Sequence variants of a minibinder against human gamma-crystallin S

The target is human gamma-crystallin S, with the sequence: SKTGTKITFYEDKNFQGRRYDCDCDCADFHTYLSRCNSIKVEGGTWAVYERPNFAGYMYILPQGEYPEYQRWMGLNDRLSSCRAVHLPSGGQYKIQIFEKGDFSGQMYETTEDCPSIMEQFHMREIHSCKVLEGVWIFYELPNYRGRQYLLDKKEYRKPIDWGAASPAVQSFRRIVE

The starting minibinder has the sequence: MEIYELTDEEKARFEELKEAIKNMSDEEYVKFYLENKDNLTEKEIRSIYGGILPIYRKVYENR

Predicted complex (target, then binder):
Amino acid sequence: SKTGTKITFYEDKNFQGRRYDCDCDCADFHTYLSRCNSIKVEGGTWAVYERPNFAGYMYILPQGEYPEYQRWMGLNDRLSSCRAVHLPSGGQYKIQIFEKGDFSGQMYETTEDCPSIMEQFHMREIHSCKVLEGVWIFYELPNYRGRQYLLDKKEYRKPIDWGAASPAVQSFRRIVE
Amino acid sequence: MEIYELTDEEKARFEELKEAIKNMSDEEYVKFYLENKDNLTEKEIRSIYGGILPIYRKVYENR
Repeated sequence: SKTGTKITFYEDKNFQGRRYDCDCDCADFHTYLSRCNSIKVEGGTWAVYERPNFAGYMYILPQGEYPEYQRWMGLNDRLSSCRAVHLPSGGQYKIQIFEKGDFSGQMYETTEDCPSIMEQFHMREIHSCKVLEGVWIFYELPNYRGRQYLLDKKEYRKPIDWGAASPAVQSFRRIVE
Repeated sequence: MEIYELTDEEKARFEELKEAIKNMSDEEYVKFYLENKDNLTEKEIRSIYGGILPIYRKVYENR
């Protein structure tokens, strides 16, 4: 069906071998599929993670076919969890970013993409944040480049709460698709 | 997540790559990746190009 969210993981390249179908978040599919070398995203946009429980390196996969892991710009055949990206029903986006952990220090609030936190807010990094509306992506480099992290509507007291080992975030944007 | 230190050589290389892409257009950034990926380490790719897929699609798939 093309009306729902759906992702299918395949053990081997070109959609061969054992497969695992998802239409909702999966915290750990490794026991069903220990390697993933191709993917079909038939509905929705998905975040796929190398480690269980939405941890480790993450890739955002729009609808499409990925006949080998290089097509999602992956470096290996290791994926273990996934979740659907749920766009806000009202199209509303709001995020607060904080200079220090636990929502301390200088705070800035925005509803728009930020290609450079240094240029826009004179901030060097982000130590905590609150996603008040929508779904956002943090990037370690300006202009939405470098390692990315997906943030749902919730409070993040420190970088590890969004999956990062450091506070190095230089840009961020909304997911509007 | 694990925190680890880079050697002085790795730090210098990382800063060179960051500086090289700083003024690139998205087209140049993707082309640079495609031309050089076989000569980059996993650390370099994850740090410089980790979220490249949507940019690649915008440049080559008009999306």

All structures and outcomes here are computed predictions, and none rests on an assay.

Adding E42Y, I48T and R57W to the binder should make binding no different. Binder Y42 gains a hydrogen bond to target E50, but binder R46 loses its salt bridge there. T48 preserves the backbone hydrogen bond to target G146, while W57 trades hydrogen bonds to target Q63 and Y66 for packing against Y66. These changes may offset one another, and the starting design remains the current lead.

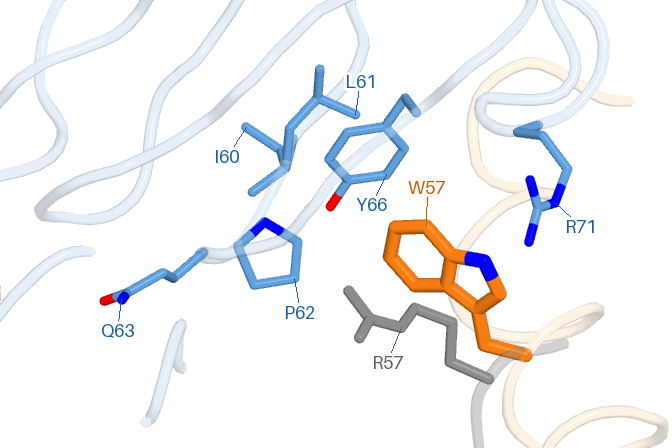
R57W is shown near target P62, Q63 and Y66, with the old side chain gray, the new one orange and target residues blue. Only one of the repeated predictions is pictured each time, with dashes for its possible hydrogen bonds; the discussion ignores those that don't recur across predictions.

The binder is next changed by P54Y, and the predicted result is enhanced binding. In the third helix, the proline only grazes target R173, whereas the tyrosine lies against both R173 and Y144. The benefit could come from this packing or from removing proline, which lacks the amide hydrogen needed for regular helical bonding. This variant becomes the current lead.

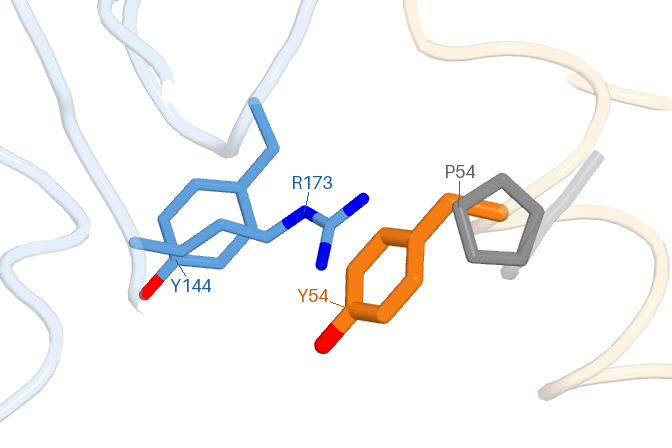
P54Y is shown with target Y144 and R173.

When I48Q, G50H and Y56I are introduced into the current lead, predicted binding is greatly weakened. Q48 makes a backbone hydrogen bond to target G146, and I56 still meets target M73. H50 exchanges the glycine's bond to target G146 for contacts with target Y57, M58, R147 and Q148, while the first helix loses packing against target L141 and P142. A bulky residue at position 50 may disturb a close backbone fit, although its effect is not isolated. All three mutations are dropped.

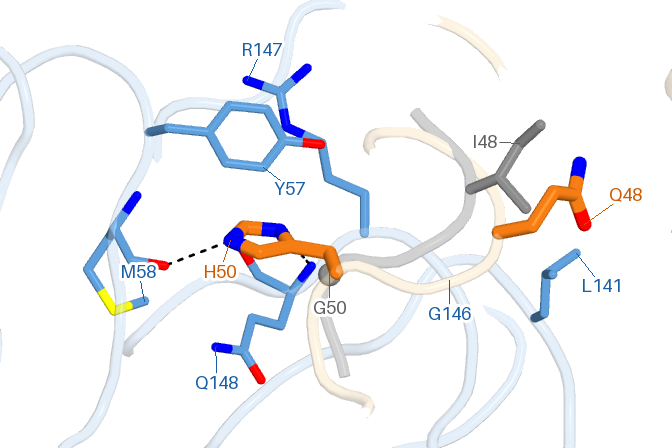
G50H and I48Q are shown with target Y57, M58, G146, R147 and Q148.

Against the target, the variant with E2D, Y33F and Y49F is predicted to perform better than the current lead. All three original residues make only glancing contacts. Afterwards D2 has no stable partner, and F33 and F49 just brush target M73 and G146, respectively. The binder shifts, restoring R46 packing against target L75 and the backbone bond from G51 to target G146. Better seating may explain the gain, but no single mutation can be credited. All three are carried forward.

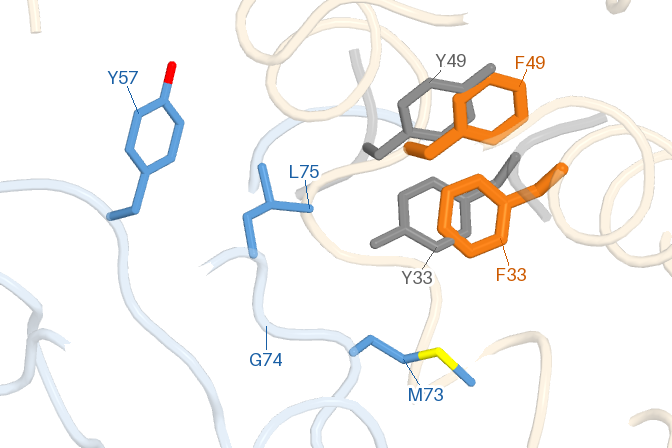
Y49F and Y33F are shown with target Y57, M73 and L75.

Adding Y4E, I21V and K22M should leave binding much the same. The binder's N-terminal loop loses the contact between Y4 and target A165, while M22 in the first helix gains one with target P142. V21 keeps the backbone hydrogen bond to target R145. The current lead stands.

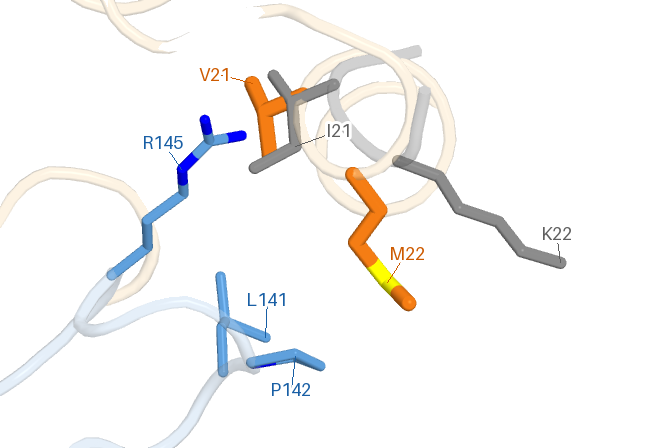
I21V and K22M are shown with target L141, P142 and R145.

The binder is changed by K18Y, L53F and Y54T, with no net effect expected on binding. Y18 extends to target P142, and F53 adds target L61 and Y66 to its contacts with W72 and M73. The smaller T54 gives up target Y144 and scarcely reaches R173. Gains and losses may cancel, and the mutations are not retained.

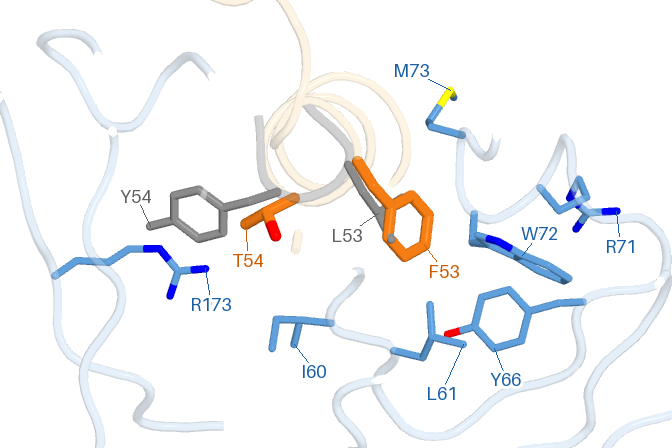
L53F and Y54T are shown with target L61, Y66, W72, M73 and R173.

When I45L is introduced into the current lead, modelled binding is essentially unchanged. Both side chains rest on target L75 from the third helix, suggesting that this hydrophobic contact accepts either branching pattern. The isoleucine stays.

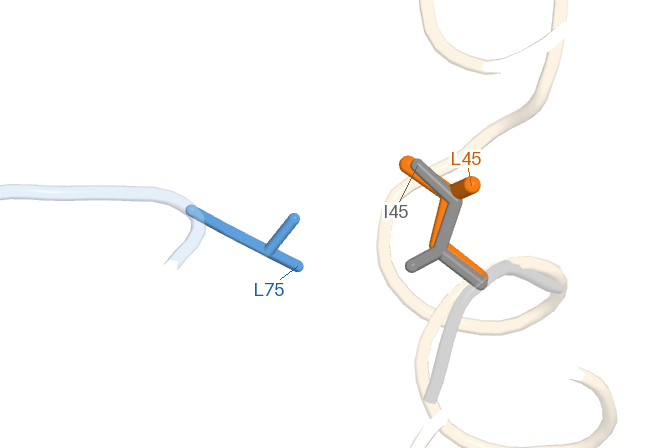
I45L is shown with target L75.

Against the target, the variant with Y4E, L53P and Y54I is predicted to perform far worse than the current lead. E4 again loses target A165, P53 still touches target W72 and M73, and I54 meets target I60 in place of Y144 and R173. Binder I48 and G51 both lose their backbone bonds to target G146. Because Y4E and the loss of Y54 are tolerated in other combinations, distortion of the third helix by proline is the likeliest cause. The variant is discarded.

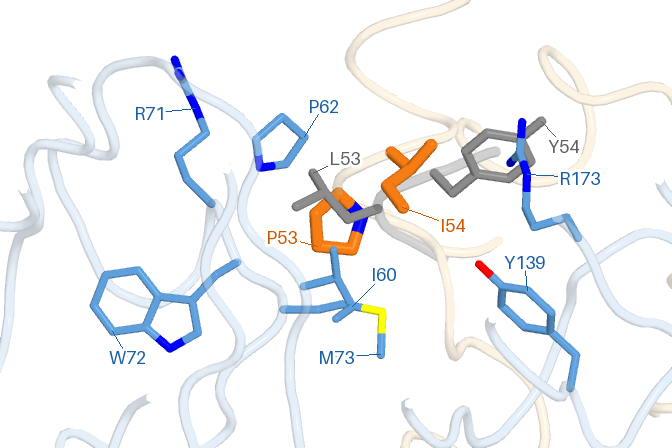
L53P and Y54I are shown with target I60, W72, M73 and R173.

Adding I21V alone should make no difference to binding. The hydrogen bond from this position to target R145 uses the binder's backbone, which plausibly explains why a shorter side chain serves equally well. The current lead keeps I21.

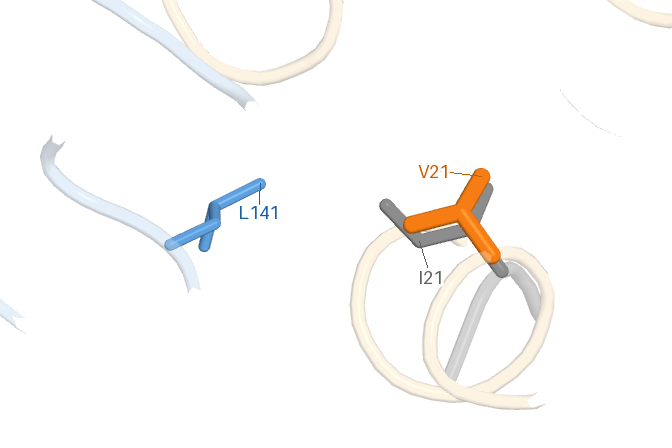
I21V is shown with target L141.

The binder is changed by M1E, and no net effect on predicted binding follows. The terminal methionine has no persistent contact, whereas glutamate forms a salt bridge with target R51 and a backbone hydrogen bond with target Y57. Meanwhile, binder K18 loses target L141. An ion pair at a presumably mobile chain end may be worth little, and the mutation is set aside.

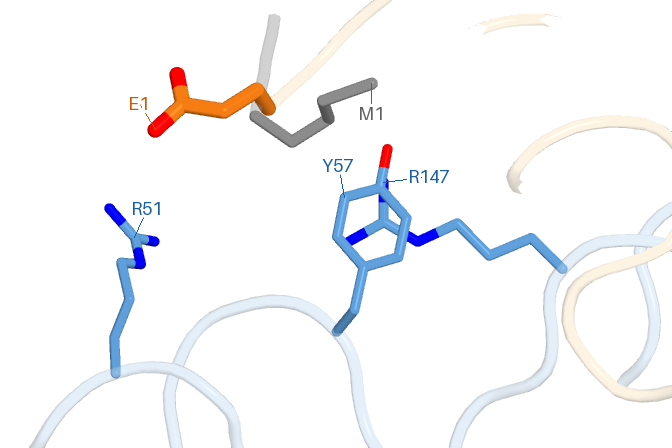
M1E is shown with target R51, Y57 and R147.

When I48Y is introduced into the current lead, computed binding is weakened. The tyrosine packs against target L141, but the backbone bond to target G146 disappears, as does the bond from binder I21 to target R145. The G146 bond is also lost without penalty in the variant containing L53F, so a broader misfit of the large ring seems more likely than the loss of that bond alone. I48 is retained.

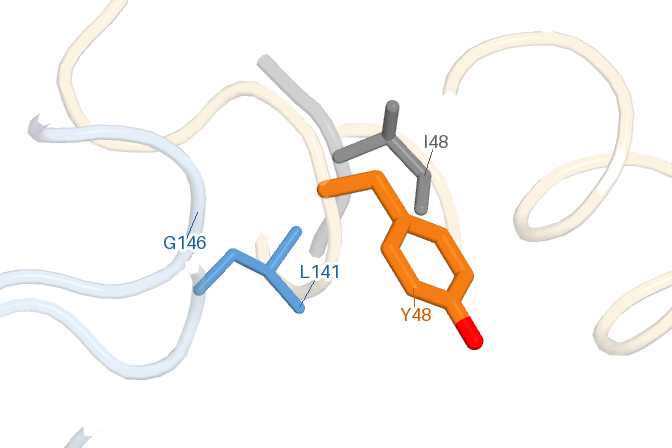
I48Y is shown with target L141 and G146.

Against the target, the variant with L6F, F14Y and K22M is predicted to perform slightly better than the current lead. None of the original residues holds a lasting contact. F6 still has none, while Y14 and M22 only skim target L141 and R145, respectively. Binder S25 gains a backbone hydrogen bond to target R145, but the contacts do not clearly explain the small gain. This variant becomes the current lead.

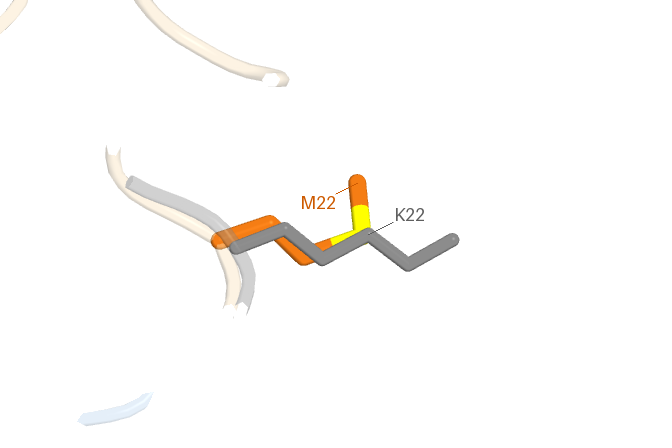
K22M is shown with no target residue close enough to be drawn.

Adding Y54E should leave binding about where it is. Glutamate loses the packing against target Y144 but stays against R173, whose positive charge may suit it. A ring is therefore apparently dispensable here, and the benefit of P54Y may owe much to removing proline. The current lead keeps Y54.

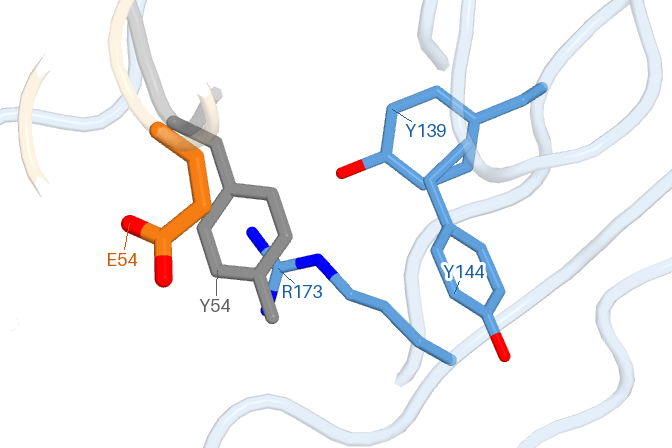
Y54E is shown with target Y139, Y144 and R173.

The binder is changed by R46N, with no net consequence predicted for binding. Asparagine gives up the salt bridge to target E50 and the packing against L75, keeps target Y57, and gains a backbone hydrogen bond to target R147. The salt bridge thus appears replaceable, though the mutation is not adopted.

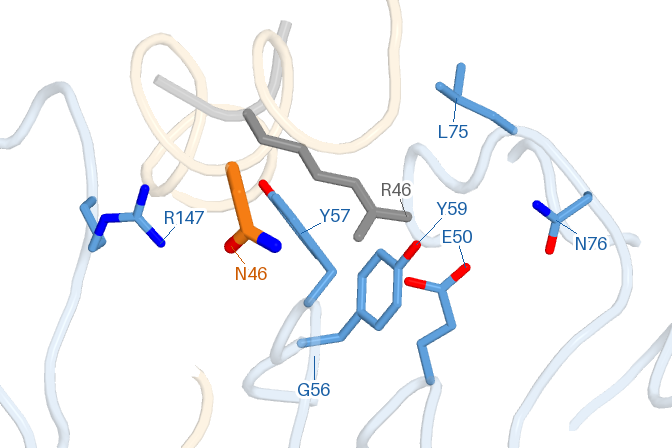
R46N is shown with target E50, Y57, L75 and R147.

The best design overall carries E2D, L6F, F14Y, K22M, Y33F, Y49F and P54Y, and is predicted to bind far better than the starting design. Its sequence is: MDIYEFTDEEKARYEELKEAIMNMSDEEYVKFFLENKDNLTEKEIRSIFGGILYIYRKVYENR

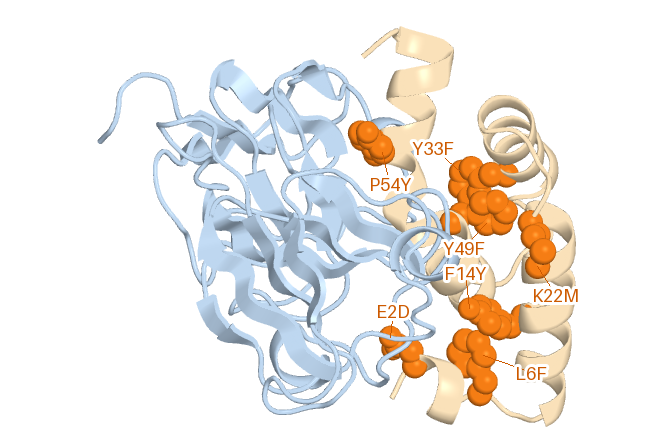
The final complex is shown with the target pale blue, the binder pale orange and the side chains that differ from the start as orange spheres.

The predictions favor an interface carried mainly by the binder's third helix. Hydrophobic side chains at positions 45, 52, 53 and 56 cover target W72, M73 and L75, while I48, G50 and G51 form backbone hydrogen bonds with target G146 and Y57. A second region holds target R145 through the backbones of binder residues 21, 24 and 25, the charge of D26 and the ring of Y29, although of these only position 21 is varied.

At binder position 54, tyrosine is favored over proline, and glutamate does about as well as tyrosine. Phenylalanines at 33 and 49 are supported only jointly with D2, and F6, Y14 and M22 only as a group of slight benefit. Extra contacts at the N-terminus bring no evident reward. The predictions argue against proline within the third helix, tyrosine at position 48 and, less certainly, a bulky replacement for G50.